Client: The target is a bacterial N-acetyltransferase domain-containing protein: MTDVATSHNSARSRYEAHIDGELAGFAEYQLTDELVTFTHTEVFEKFEGKGVGSALARFALDDVRAGGARKVLPLCPFIKGWIGKHPDYVDLVYGA

The starting antibody Fv, numbered sequentially along its heavy (HC) and light (LC) chains, is: VH: EVQLVQSGAEVKKPGASVKVSCKASGYTFTSSVMHWVRQAPGQGLEWIGYIAPVVGLTTYRRKFQGRVTMTADTSTSTVYMELSSLRSEDTAVYYCARENTEYFGTILHYWGQGTLVTVSS VL: DVQVTQSPSSLSASVGDRVTITCRSSQSLLKLDGNNYLSWYLHKPGKAPQLLIYEASNRASGVPDRFSGSGSGTDFTLTISSLQPEDFATYYCQQELDYPLTFGQGTKVEIK

Predicted structure:
Amino acid sequence: MTDVATSHNSARSRYEAHIDGELAGFAEYQLTDELVTFTHTEVFEKFEGKGVGSALARFALDDVRAGGARKVLPLCPFIKGWIGKHPDYVDLVYGA
Amino acid sequence: EVQLVQSGAEVKKPGASVKVSCKASGYTFTSSVMHWVRQAPGQGLEWIGYIAPVVGLTTYRRKFQGRVTMTADTSTSTVYMELSSLRSEDTAVYYCARENTEYFGTILHYWGQGTLVTVSS
Amino acid sequence: DVQVTQSPSSLSASVGDRVTITCRSSQSLLKLDGNNYLSWYLHKPGKAPQLLIYEASNRASGVPDRFSGSGSGTDFTLTISSLQPEDFATYYCQQELDYPLTFGQGTKVEIK
């Protein structure tokens, strides 16, 4: 199992994943007072097949839940599809 | 039931603009994304872009950048698509389409009836 | 951009025939969540497009059992097991992986 290190880069408005110190992917967002809107998710080709995307989605959604203030609007196809496979997170979706 | 009702057919001259409306009902308007797709005579379906009404975010296909503007009026549950600098090749049926909330993914399950826009001299 | 290409462009068939339409993507539509980001639509003149299949193989609500989708990665198939008179239409595949959303050029199915 490859260790995927996730973090929140608020200065760049994105969640990040690193493997061995190298950026492996990110999930970009835009904020309003009520919403975190996920706009683009990317996993770099070198790191495909290592669970980077799932780690990003889980970490990001857990962070939004912990904040307690915002709902999620998942515009990017990856986060949208991921939530569909993980119904425990549906309560975070705006309008759900 | 989800319904998308579009404005009526339009006839325009080259160089003009057209604004097509799509009134939504049967769901919470701000909870979903509205897409626009067109079909020119003898051609296939062509995606134009989307608007997310709750935040006003839009994304347009590159060929339409600078000519298309999508807006939403949440008080009337209506989205608009305006296409400017019309050419004869813009003659098409324009559809609004809503993403499905029952199936995950960018799936266009609900469609308006279509609006024919004819651009002729 | 992700491109999808359909084959054939048109076909003629009789009621009761098995019809197969293919869609090929310029890049894999299979993502790490195990989903294939590909949909199929039916479109008749004067009508709005109708969703038939989503995520390559799942039938949309209300769609008859004779419609099925299969395939993974870059190659996908829509099958109509026993063609009916109401199945005369143009069929489109659409990739849902990334923006811009793109459709195949369409396959016109004509009933003899």

Consultant: All structures and binding outcomes here are computational estimates, and none has been measured.

Client: What happens with HC T30→A, HC F104→Y and LC Y37→V together?

Consultant: HC T30 hydrogen-bonds to target Y94, HC F104 rests against target K80, I83, G84 and V90, and LC Y37 grazes target P77, F78 and G81. The design is computed to be strongly unfavorable, with no reliable bound arrangement. No single substitution can be blamed.

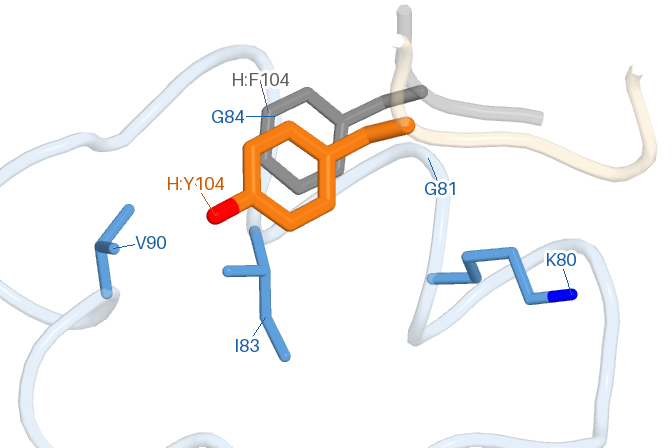
HC F104→Y, old side chain gray and new orange, with target K80, I83, G84 and V90 in blue. These views use one predicted model apiece and draw its polar contacts as dashes; the discussion ignores those that don't recur across predictions.

Client: And HC L57→I?

Consultant: This CDR-H2 leucine contacts target Q30 and L75. Isoleucine is computed to be favorable and enters the parent sequence, the best design so far, on which each new one is built. It keeps both contacts and adds target T37, so branching nearer the backbone probably fits this strand surface better.

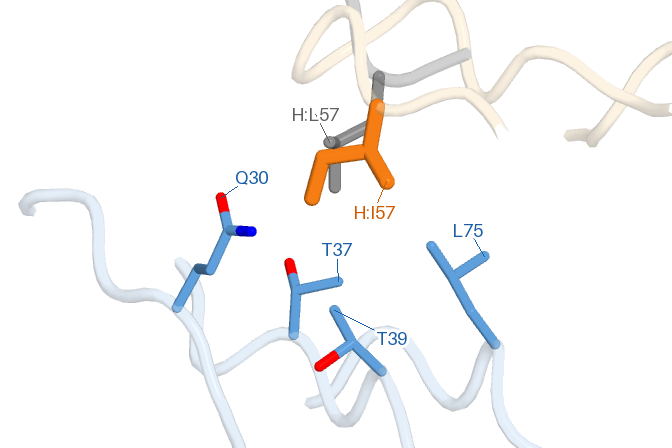
HC L57→I with target Q30, T37, T39 and L75.

Client: What about HC T106→I?

Consultant: In CDR-H3, this threonine hydrogen-bonds to target K80. The substitution is computed to be unfavorable, so threonine stays. Isoleucine reaches target P77, and the HC G105 backbone bonds to the lysine instead, but HC F104 loses target I83 and V90. The hydroxyl may help position the loop.

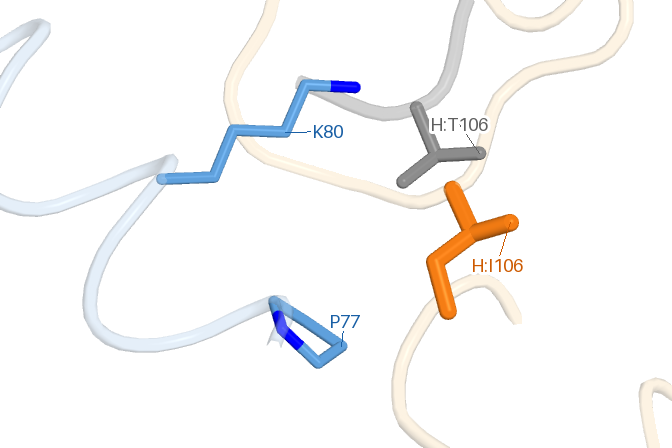
HC T106→I beside target P77 and K80.

Client: Suppose HC T30→L comes with HC V54→W?

Consultant: HC T30 bonds to target Y94, while HC V54 in CDR-H2 nestles against target L35 and Y94. The pair is computed to be strongly unfavorable and is dropped. No dependable complex emerges; the missing hydroxyl, the added bulk or both could be responsible.

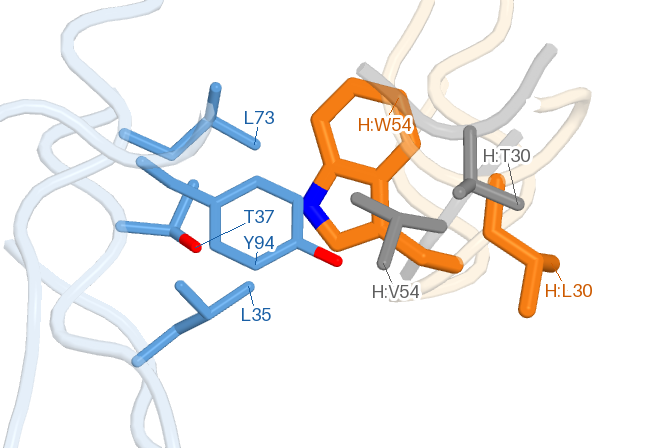
HC V54→W and HC T30→L with target L35, T37, L73 and Y94.

Client: How does HC F104→E fare?

Consultant: In the parent sequence, this CDR-H3 ring covers target I83, G84 and V90. Glutamate is computed to be highly unfavorable, leaving no convincing placement, and is discarded. Burying a charge on this nonpolar helical patch is probably costly.

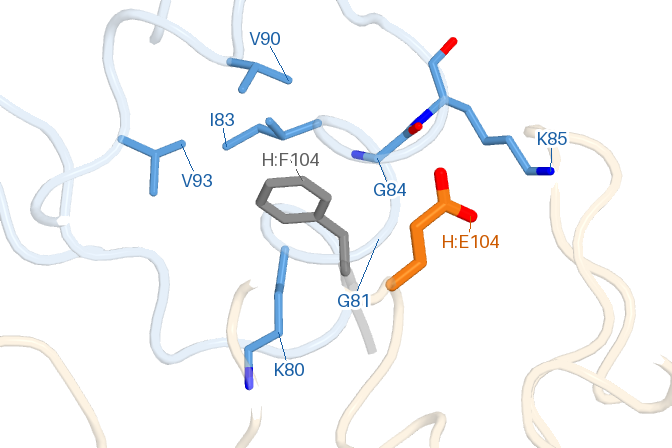
HC F104→E, overlaid on the earlier design's pose, with target K80, I83, G84 and V90.

Client: What does LC G34→D do?

Consultant: This CDR-L1 glycine has no consistent contact with the target. Aspartate is computed to be favorable and is kept. It makes no lasting contact either, but LC L32 gains target V43 and F78. The effect may be indirect, through loop shape or attraction to nearby target K85.

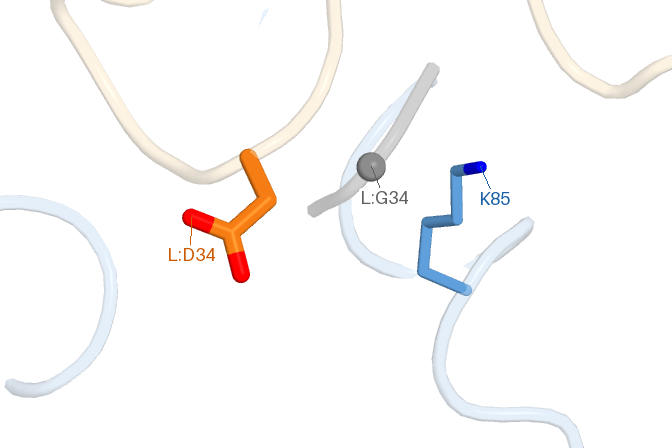
LC G34→D near target K85.

Client: And HC S31→Y?

Consultant: The CDR-H1 serine only brushes target Y94 and G95. Computed to be favorable, tyrosine joins the parent sequence. It lies against both residues, its ring apparently spanning a gap that serine leaves open.

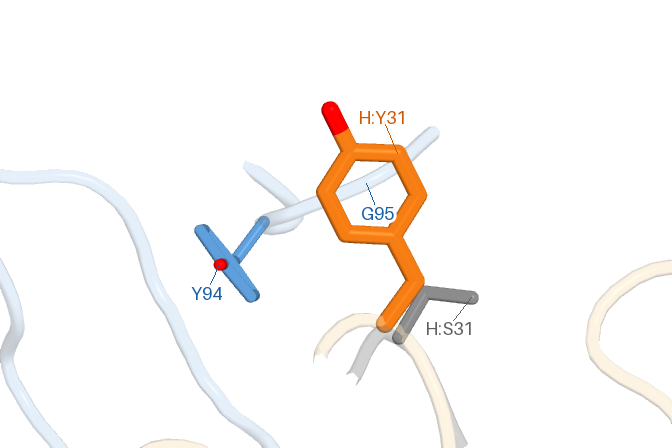
HC S31→Y with target Y94 and G95.

Client: What about HC V55→Y?

Consultant: This CDR-H2 valine skims target T32, L35, T37 and L73. The design is computed to be strongly unfavorable, and valine remains. Without a trustworthy complex, crowding against the target's strands is only a plausible explanation.

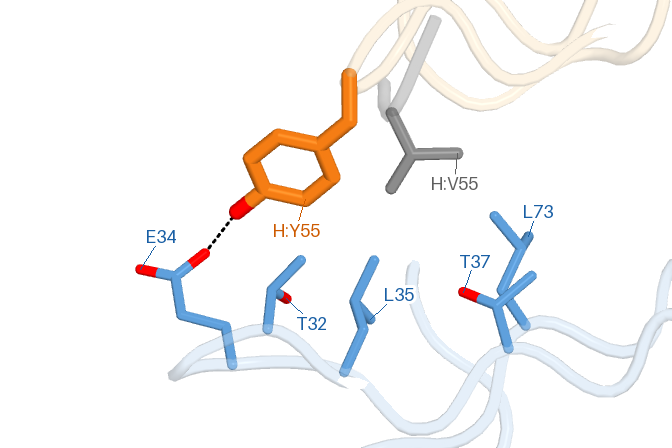
HC V55→Y among target T32, E34, L35, T37 and L73.

Client: How about HC Y31→F?

Consultant: The tyrosine lies against target Y94 and G95. Removing its hydroxyl is computed to be unfavorable, so tyrosine is retained. Phenylalanine touches the same residues, and the contacts do not explain the difference.

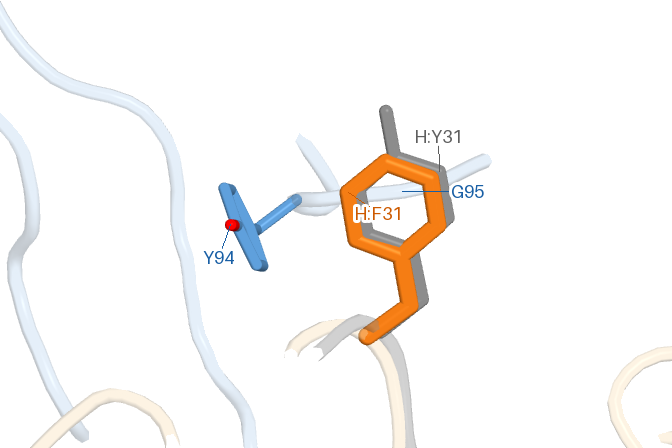
HC Y31→F beside target Y94 and G95.

Client: What comes of HC V54→G?

Consultant: The valine contacts target L35 and Y94. Glycine is computed to be highly unfavorable and is not adopted. The binder has no reliable placement, perhaps because glycine both removes nonpolar contact and loosens the loop.

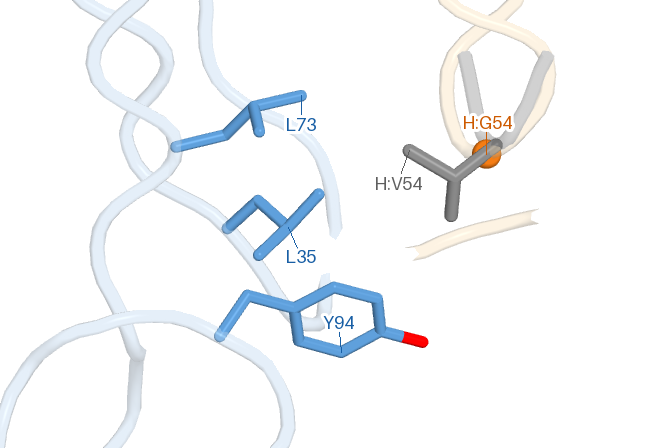
HC V54→G with target L35, L73 and Y94.

Client: And LC E96→D?

Consultant: This CDR-L3 glutamate grazes target P77. Shortening it is computed to be about neutral, leaving the parent sequence unchanged. Aspartate keeps that faint contact. LC D33 gains target K85 and LC Y37 gains target G81, while LC L32 loses target V43, shifts that may cancel.

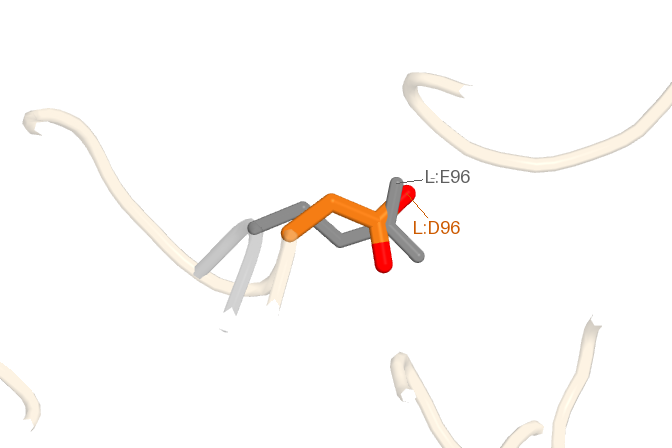
LC E96→D, with no target residue near enough to draw.

Client: What about its neighbor, LC L97→M?

Consultant: The leucine also just reaches target P77. Methionine is computed to be roughly neutral and is not kept. Its contact is equally marginal, suggesting that this position contributes little.

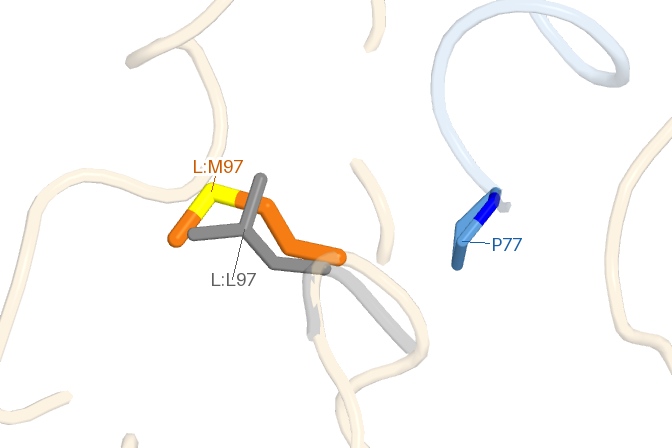
LC L97→M near target P77.

Client: How do LC L32→F and LC Y37→F fare together?

Consultant: In CDR-L1, LC L32 contacts target V43 and F78, and LC Y37 brushes target P77 and F78. The pair is computed to be favorable, and both carry forward. LC F32 meets target G53, F78, G81 and W82, while LC F37 settles against target P77 and G81. Flat rings probably suit this helix, where glycine leaves room beside aromatic residues, though neither substitution can be credited alone.

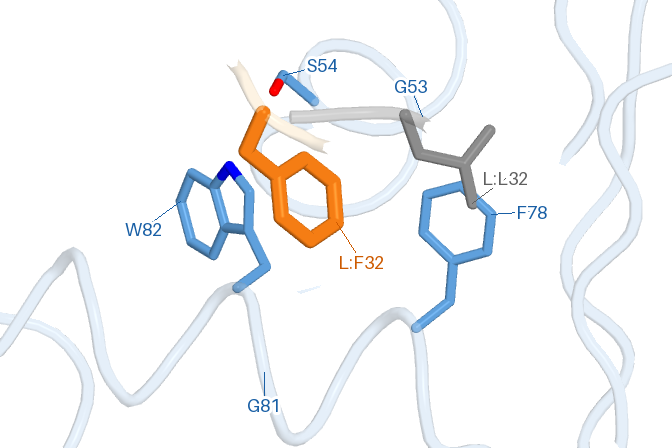
LC L32→F, with the old binder overlaid on the new pose, beside target G53, F78, G81 and W82.

Client: What does HC V54→W do by itself?

Consultant: Valine still sits against target L35 and Y94. Tryptophan is computed to be strongly unfavorable and is rejected. It only skims target L35 and L73, while HC T30 loses its bond to target Y94, HC Y50 loses target L75 and HC I57 loses target T37. Taken with the glycine result, this suggests a site sized for a small nonpolar side chain.

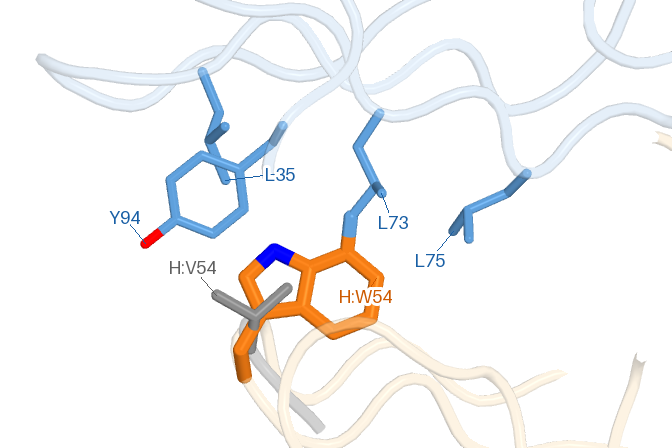
HC V54→W with target L35, L73, L75 and Y94.

Client: And HC F104→A?

Consultant: The ring covers target I83, G84 and V90. Trimming it is computed to be unfavorable, so phenylalanine stays. Alanine merely grazes target K80 and G81. The HC N100 and G105 backbones replace HC T106 in bonding to target K80, and LC F32 gains target K85. However, LC F37 loses target P77, and LC E55 loses its salt bridge to target K85. The rearrangement apparently cannot make up for the missing ring.

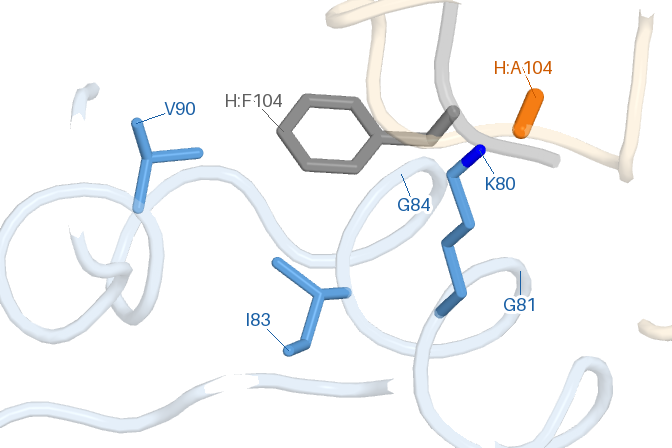
HC F104→A with target K80, G81, I83, G84 and V90.

Client: Suppose HC V55→Y is paired with LC F32→D?

Consultant: HC V55 lightly contacts target T32, L35, T37 and L73, while LC F32 lies against target G53, F78, G81 and W82. This design is computed to be highly unfavorable, and neither substitution is kept. HC Y55 meets target T32 and L35 and hydrogen-bonds to target E34, LC D32 bonds to target S54, and LC F37 gains target F78. Yet HC T30, V54 and I57 lose target Y94, L35 and Q30, respectively. The new polar bonds seem a poor trade for these contacts and the LC F32 ring.

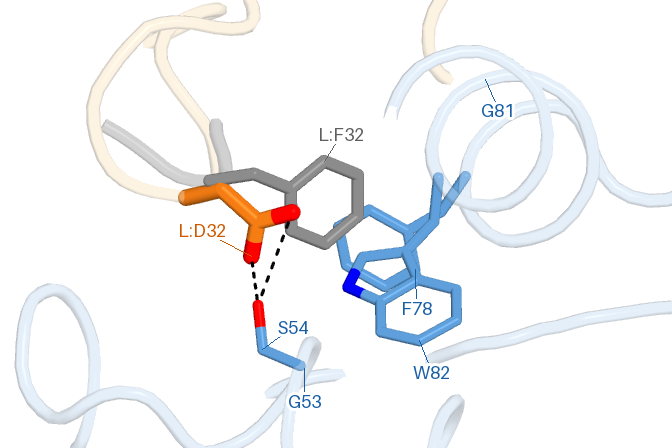
LC F32→D with target G53, S54, F78, G81 and W82.

Client: What about HC G105→V, HC H109→D and LC E96→D?

Consultant: In CDR-H3, HC G105 brushes target K80 and HC H109 has no regular target partner; LC E96 grazes target P77. Together the substitutions are computed to be favorable, and all are kept. Their own contacts remain faint or absent, but HC F104 gains target K80. LC E96→D alone is neutral in an earlier parent sequence, so a reshaped CDR-H3 is a plausible cause, though unproven.

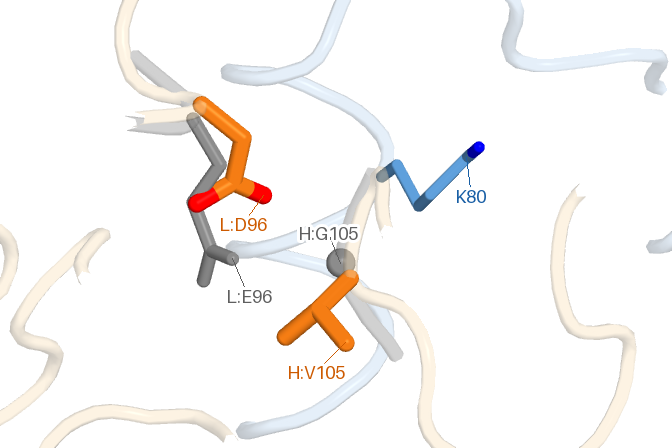
HC G105→V and LC E96→D with target K80.

Client: Which design is best overall?

Consultant: That one, which is computed to be far more favorable than the start and has a confidently predicted interface. It carries HC S31→Y, L57→I, G105→V and H109→D, with LC L32→F, G34→D, Y37→F and E96→D.

Its sequence is: VH: EVQLVQSGAEVKKPGASVKVSCKASGYTFTYSVMHWVRQAPGQGLEWIGYIAPVVGITTYRRKFQGRVTMTADTSTSTVYMELSSLRSEDTAVYYCARENTEYFVTILDYWGQGTLVTVSS VL: DVQVTQSPSSLSASVGDRVTITCRSSQSLLKFDDNNFLSWYLHKPGKAPQLLIYEASNRASGVPDRFSGSGSGTDFTLTISSLQPEDFATYYCQQDLDYPLTFGQGTKVEIK

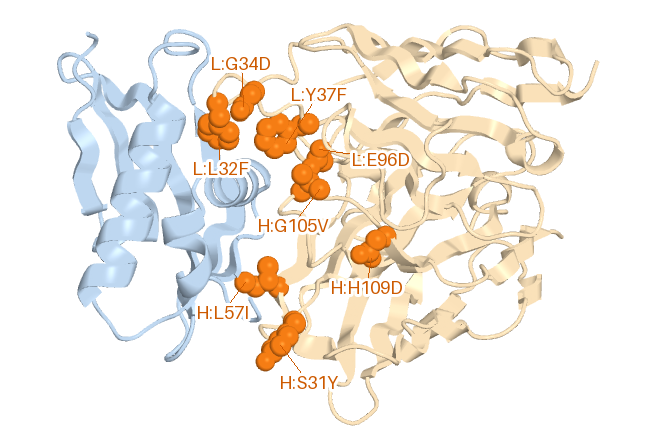
The whole final complex, target pale blue and binder pale orange, with side chains that differ from the start as orange spheres.

Client: What does this target want from a binder?

Consultant: The predictions favor aromatic rings on its helices: HC F104 against target I83, G84 and V90, and LC F32 and F37 around target P77, F78, G81 and W82. On its strands they favor compact, branched nonpolar residues, HC V54 and I57, with HC Y50 and A52 covering neighboring target L75. At target Y94, they favor tyrosine at HC 31 beside the hydrogen bond from HC T30.

In the modelled complex, acidic partners also meet the target's lysines, HC E99 at K80 and LC E55 at K85, and threonine is preferred to isoleucine at HC 106.

The predictions argue against bulky rings at HC 54 or 55, glycine at HC 54, an acidic or tiny side chain at HC 104, and new hydrogen bonds that come at the expense of nonpolar contact.